# Editing a minibinder against a MobA-like NTP transferase domain

The starting design was a helical minibinder of 66 residues, modelled against a MobA-like NTP transferase domain-containing protein from Hyphomicrobiales. None of these binders was made or assayed, and all structures and outcomes are computed predictions.

Target sequence: MTNKQELSDQFAKPDISVAIIILAAGRSSRMSPEAGHKLLSTFDGVPLVRRMALRAIESKAIGIYAVTGFRHKQIEACLVGLDMTIAFNPAFASGLSSSLSVGLNIPGVTDHNGVLILLADMPSITTHNLDQLIDAFATSKGRSIVRAAHAGTSGNPVILPNGLYAQALTLTGDRGARTLIENCDLDIIEVDIGEAAIVDVDTQSDLQMLGGVPSAR

Starting design: MSEREREVRRIAEENAENLKEQLEESGDSLEELLRAYRTVFALQHGEEKAEELVRELRRAIEELMQ

Predicted structure:
């Protein structure tokens, strides 16, 4: 009885499943030349990309995936031992849409009712924030787009229902899912998760203001 | 040179510096990286254009590394 209940909790599968794709392929071009990759910067001694992966793994999501690109071997080394699948996008210069396409084509990703697109450079996103979004998606029966927001400003992450996967694969450039969201007929649920929805690391000043420590080149 | 050929060259040149860095940084072979590029170009541009892009990328990297 005890072992059966414990196993039931471990293997409980939600009626509405969400995969997380962590986008970690971009360059750190606006960091100083002496700073390393922003995703290798540490918060409390842990690289940013690893922190974000751990939070995703702890969430209600069923599958955790990452797309790497710029300095992919260093980024991937930070993810060793984690229960996730990693794909490499050498063509990250083609923009965010190429990394999303790579992510959507990882085996298993499109088996879920939705995909949560998590940008690895948003250090304030918590596991609780991810669960808020996943819960909203489940409440919609997986039919609505879910988008994080703060005080009426749309932000990240977003959850795309599986009905949008084919259209997402046609996206180009750096506008990513925004154009898709604006041009589709699906309902959009916005979830206010606070400033986490809009805060990212782009410059060394951003990193320092958020309490991060740059990595060595 | 046609508009298509200009676009193919532009995309290849955008990627050639990153490819050079990847070769120097990672220890991956050129052929491994070009196969990965082919896959992603096919997702974004279709199979026929991906083959053109890979050919032009190979030309661009060879020139860059002279």
């Amino acid at each position: 009885m005890t072992n059966k209940q414990e196993l039931s909790d471990q293997f409980a599968k939600p009626d509405i499943s969400v995969a997380i794709i962590i986008l970690a392929a971009g360059r750190s071009s606006r960091m100083s030349p002496e700073a390393g990759h922003k995703l290798l910067s540490t918060f409390d001694g842990v690289p940013l990309v690893r922190r974000m992966a751990l939070r995703a793994i702890e969430s209600k999501a069923i599958g955790i995936y990452a797309v790497t690109g710029f300095r992919h071997k260093q980024i991937e080394a930070c993810l060793v031992g984690l229960d996730m699948t990693i794909a490499f996008n050498p063509a990250f210069a083609s923009g965010l849409s190429s990394s999303l396409s790579v992510g959507l084509n990882i085996p298993g990703v499109t088996d879920h009712n939705g995909v949560l697109i998590l940008l690895a450079d948003m250090p304030s996103i918590t596991t609780h924030n991810l669960d808020q979004l996943i819960d909203a998606f489940a409440t919609s029966k997986g039919r609505s787009i879910v988008r994080a927001a703060h005080a009426g400003t749309s932000g990240n992450p977003v959850i795309l229902p599986n009905g949008l996967y084919a259209q997402a694969l046609t996206l180009t450039g750096d506008r990513g899912a925004r154009t898709l969201i604006e041009n589709c007929d699906l309902d959009i649920i916005e979830v206010d998760i606070g400033e986490a929805a809009i805060v990212d690391v782009d410059t060394q000043s951003d990193l320092q203001m958020l309490g991060g420590v740059p990595s060595a080149r | 040179m046609s508009e298509r050929e200009r676009e193919v060259r532009r995309i290849a040149e955008e990627n050639a510096e990153n490819l050079k860095e990847q070769l120097e940084e990672s220890g991956d072979s050129l052929e491994e990286l070009l196969r990965a590029y082919r896959t992603v170009f096919a997702l974004q541009h279709g199979e026929e254009k991906a083959e053109e892009l890979v050919r032009e990328l190979r030309r661009a990297i060879e020139e860059l590394m002279q």

The binder's first two helices met the target around its P90–A91 loop. On helix 1, N18 and E21 engaged target R27, and E25 paired with target R71. Binder Q22 and, from helix 2, Y37 both hydrogen-bonded to the backbone of target P90. Between the helices, D28 reached target H72 and K73. Helix 2 ran from L33, against target F88, to L43 and Q44, along the target's S97–N105 stretch.

## 1. E21K+Y37E

E21K+Y37E ranked far lower than the starting design and could not be placed reliably on the target. Binder E21 had formed a salt bridge with target R27, while Y37 had covered target P90 and A91. Lysine may have repelled the arginine, and glutamate lacked tyrosine's broad ring, but the effects were not separated.

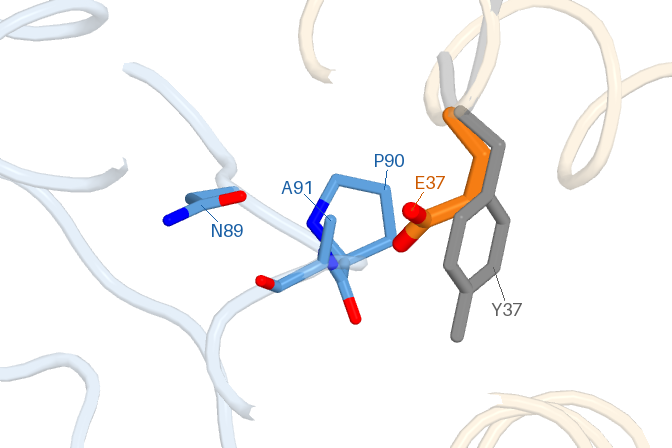
Y37E laid onto the earlier pose by target N89, P90 and A91, with the old side chain gray, the new one orange and target residues blue. In every panel, a dashed line is a polar contact in that particular model; the text goes by what most predictions agree on, which may be fewer bonds.

## 2. Q22R

Q22R came out far behind in the prediction. Glutamine had rested on target P90 and bonded to its backbone, whereas arginine gave no dependable pose. A longer, charged side chain probably fitted this largely nonpolar spot poorly.

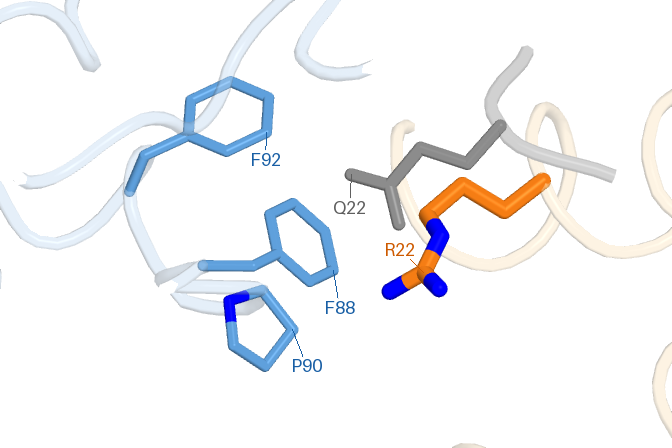
Q22R beside target F88, P90 and F92.

## 3. N18A+E21Q+A36L

N18A+E21Q+A36L ranked higher and became the working design. Binder A18 kept contact with target F92 but gave up the hydrogen bond to R27, and binder Q21 replaced the R27 salt bridge with a hydrogen bond. The larger L36 reached target F88 as well as P90, while binder E14 and N15 gained hydrogen bonds to target S94. Fuller hydrophobic packing may have helped, though no edit was isolated.

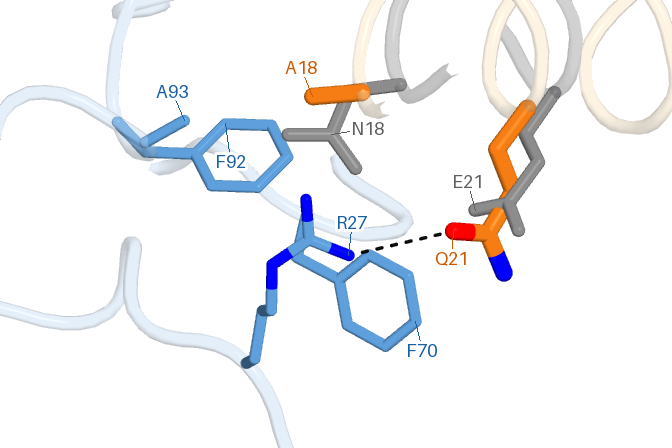
N18A and E21Q near target R27, F70, F92 and A93.

## 4. I61G

I61G came out ahead and was carried forward. Neither residue at this helix 3 position made lasting contact with the target. Elsewhere, binder Q22 settled against target P90, while Q21, E25 and D28 lost polar links to target R27, R71 and K73, respectively. These contacts did not explain the gain.

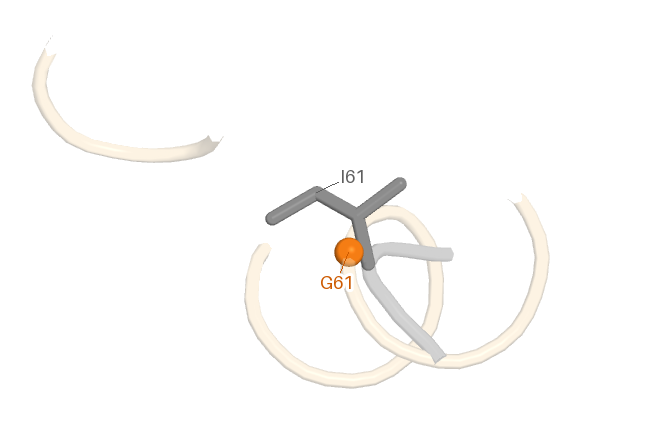
I61G, with no target residue near enough to draw.

## 5. N15F+Q22G

With N15F+Q22G, the design ranked far lower, and its placement became uncertain. The edits removed the amides that had hydrogen-bonded to target S94 and the P90 backbone. Glycine may also have loosened helix 1.

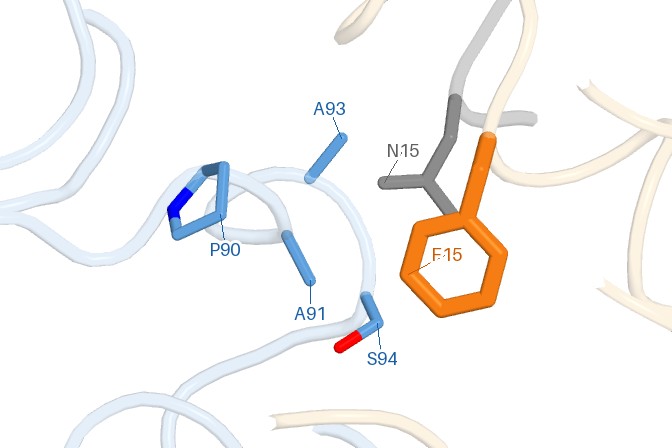
N15F near target P90, A91, A93 and S94.

## 6. I11W+Q22V

The prediction put I11W+Q22V far behind. Binder W11 hydrogen-bonded to target S94, which isoleucine had only grazed, but V22 traded glutamine's hold on target P90 for contact with F88. Helix 2 contacts also shifted, with V40 leaving target A91 and Q44 replacing L43 against target S101. The losses plausibly outweighed the new bond.

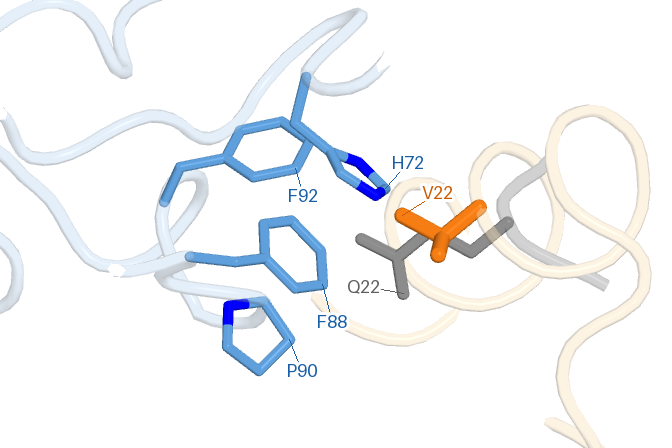
Q22V beside target H72, F88, P90 and F92.

## 7. L36V+Q44H+H45K

L36V+Q44H+H45K ranked far lower and yielded no trustworthy complex. Valine shortened the side chain that had spanned target F88 and P90. Histidine replaced a glutamine bonded to target S97 and the L171 backbone, and lysine added charge near target T172. Any of these could have contributed.

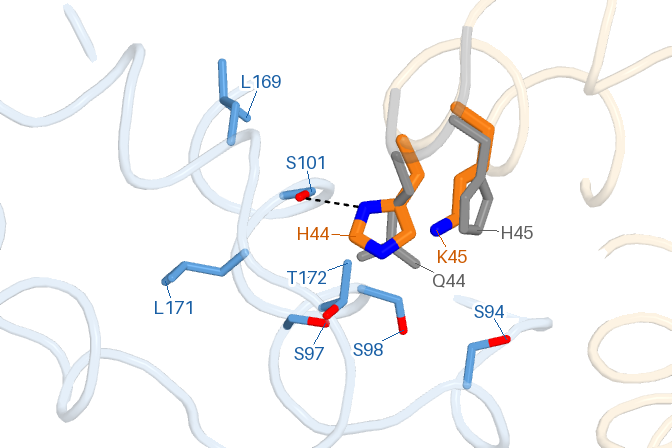
Q44H and H45K among target S94, S97, S98, S101, L169, L171 and T172.

## 8. A18G+Y37S

A18G+Y37S fell far behind the working design. Binder G18 only brushed target F92 and R27, and S37 kept just a trace of tyrosine's contact with target P90. Binder Q22 also left P90 for the backbone of target G69. Shrinking both side chains seemed to undo the fit around the target loop.

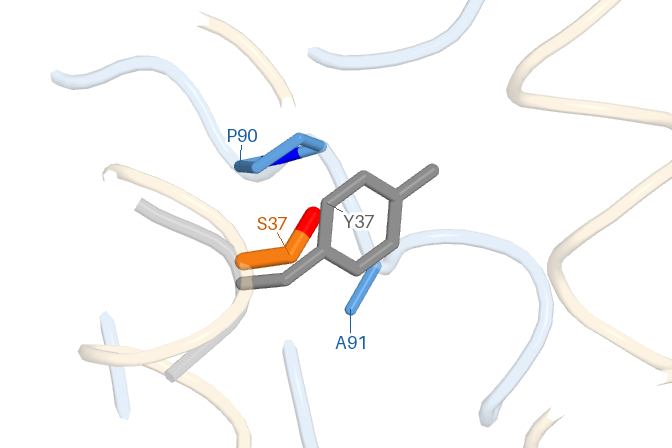
Y37S beside target P90 and A91.

## 9. A18N+L36S+L43F

The design carrying A18N+L36S+L43F ranked far lower. Binder N18 regained its bond to target R27, and F43 added contact with target V102. However, S36 no longer reached target F88, N15 lost target S94, and V40 lost target A91. A small polar residue in the hydrophobic patch was one plausible cost.

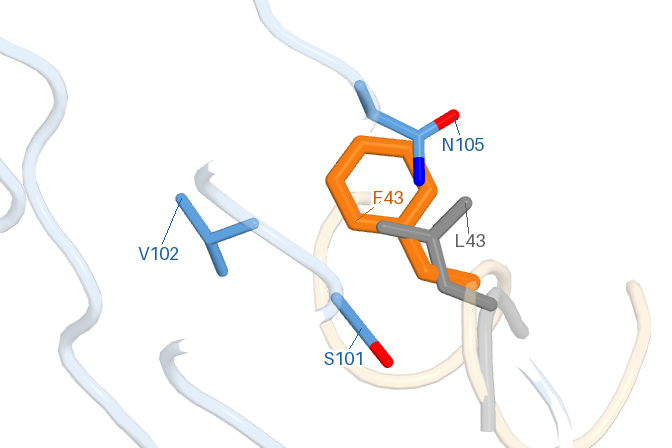
L43F against target S101, V102 and N105.

## 10. N15L+A18N

N15L+A18N came out far behind, with no reliable docking arrangement. Leucine could not supply asparagine's hydrogen bond to target S94, and N18 put a polar group where alanine had met target F92. The starting design had accommodated N18, which cast some suspicion on N15L.

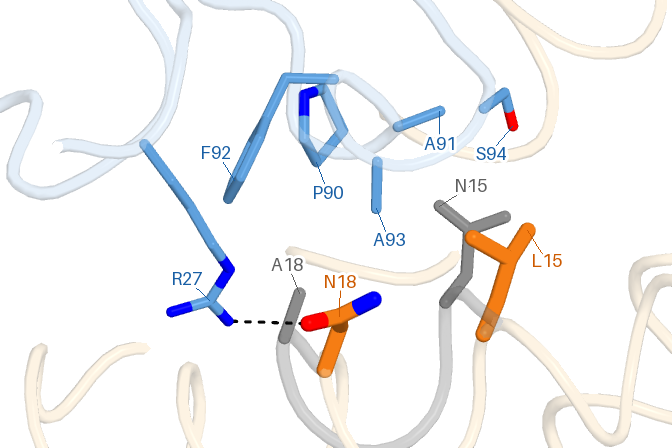
N15L and A18N near target R27, P90, A91, F92, A93 and S94.

## 11. Q22M+F41M

Q22M+F41M ranked far lower. Binder M22 lay against target F88, P90 and F92 but lacked glutamine's backbone bond. M41, like phenylalanine, only skimmed target A91 and S94. The unedited binder Y37 lost both its bond to target P90 and its packing there, suggesting an indirect disturbance.

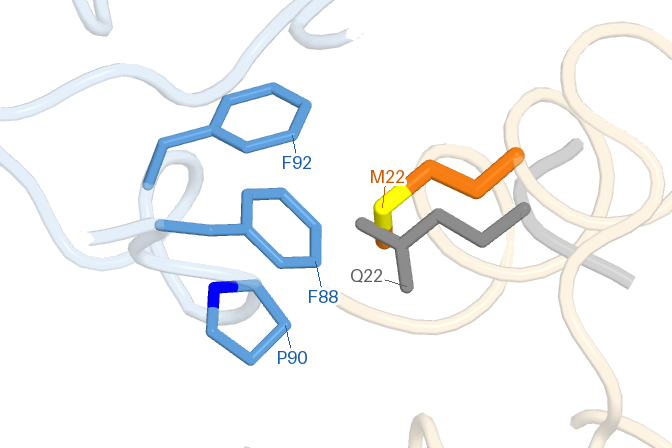
Q22M beside target F88, P90 and F92.

## 12. Q21E+L23V

Q21E+L23V came out ahead in the prediction and became the working design. Glutamate restored the salt bridge to target R27, which glutamine had by then scarcely reached. Binder position 23 stayed off the interface, but D28 gained links to target H72 and K73, and L33 gained contact with target F88. Charge pairing was a likely contributor, although L23V may have helped indirectly.

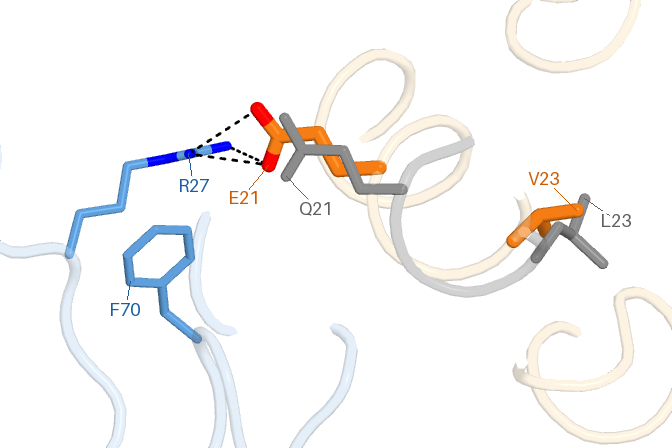
Q21E and L23V with target R27 and F70.

## 13. L33P

L33P ranked far lower. Proline lost leucine's contact with target F88, and nearby binder S26 and D28 released the target's H72–K73 patch. Because proline constrains the backbone, it may have distorted the early part of helix 2 and the preceding loop.

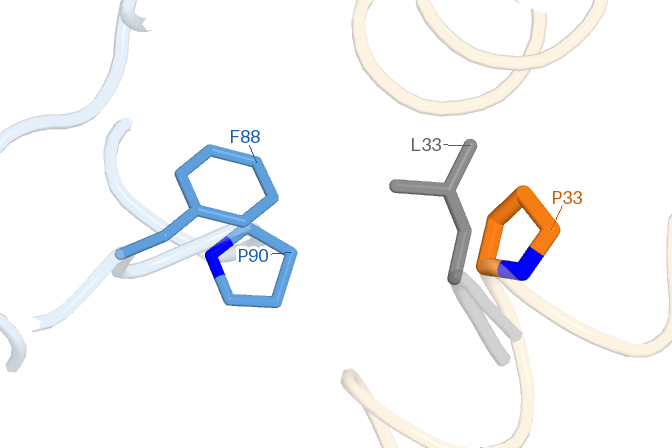
L33P near target F88 and P90.

## 14. Q22S+D28L+H45S

Q22S+D28L+H45S came out behind. Binder S22 lost glutamine's hold on target P90, and L28 exchanged polar links to target H72 and K73 for contact with F88. S45 dropped a marginal contact with target T172. The new packing, including binder S26 against target H72, apparently did not compensate.

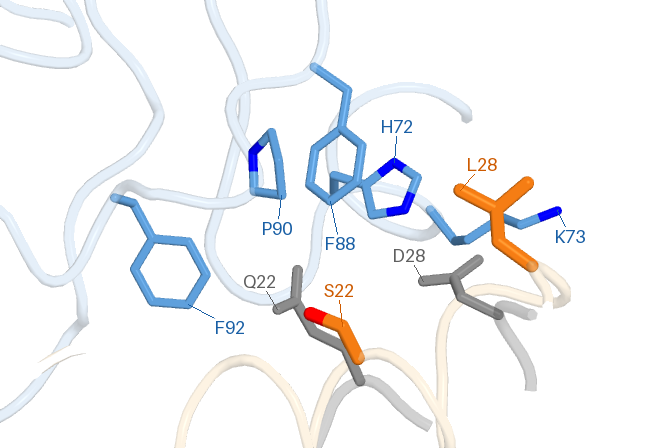
D28L and Q22S near target H72, K73, F88, P90 and F92.

## 15. E21P+Y37Q

The prediction ranked E21P+Y37Q far lower and left its pose unresolved. Proline removed the salt bridge to target R27 and probably disrupted helix 1. Glutamine lacked the ring that had covered target P90 and A91.

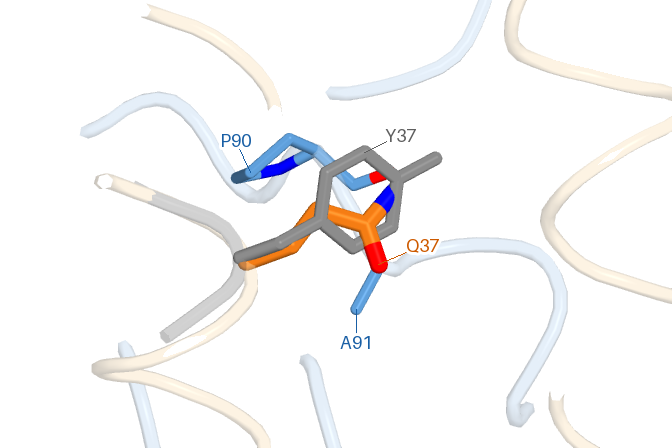
Y37Q beside target P90 and A91.

## 16. Q22M

Q22M alone ranked about level with the working design and was not kept. Wider packing across target F88, P90 and F92 apparently offset the lost backbone bond. This pointed to F41M, or the combination, as the problem in design 11, although the working design had changed since then.

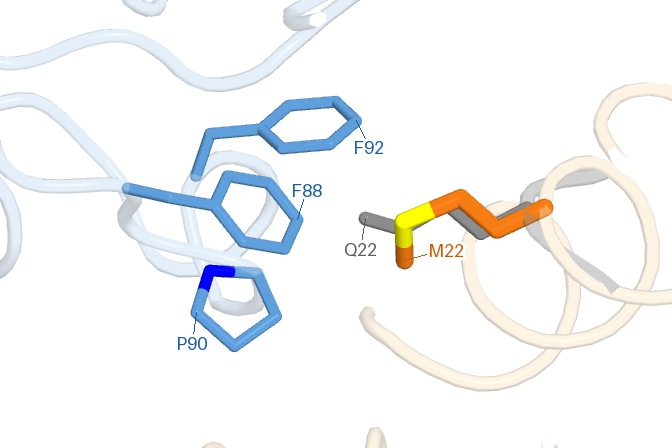
Q22M among target F88, P90 and F92.

## The final design and what the target favors

Design 12 was the best overall and ranked far higher than the start, with a confidently predicted interface. It carried N18A+L23V+A36L+I61G, position 21 having returned to glutamate.

Final design: MSEREREVRRIAEENAEALKEQVEESGDSLEELLRLYRTVFALQHGEEKAEELVRELRRAGEELMQ

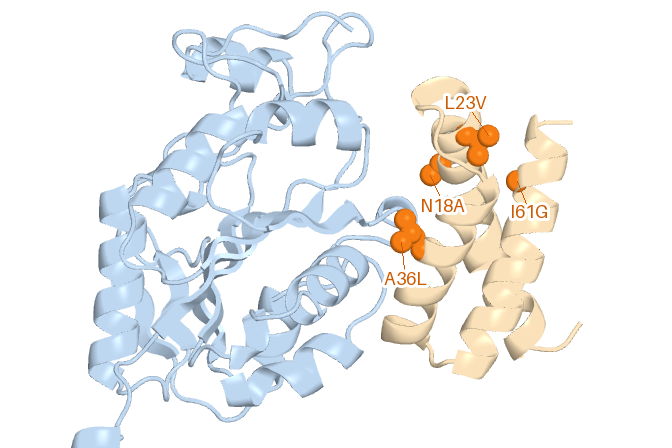
The final complex, with the target pale blue, the binder pale orange and side chains differing from the start as orange spheres.

The predictions favored a binder that enclosed the target's F88–F92 segment, with tyrosine at 37, leucines at 33 and 36, valine at 40 and alanine at 18. Binder position 22 accepted either glutamine's hydrogen bond or methionine's broader packing. Around this core, they favored acidic E21 and D28 opposite target R27 and K73, polar E14, N15 and Q44 facing target S94 and S97, and L43 against target S101 and N105.

The clearest things to avoid were arginine at binder position 22 and proline at 33. Designs that replaced Y37 or F41, shortened residue 22 or 36, or made residue 15 hydrophobic also ranked lower, but those edits always came with others, so their individual costs remained uncertain.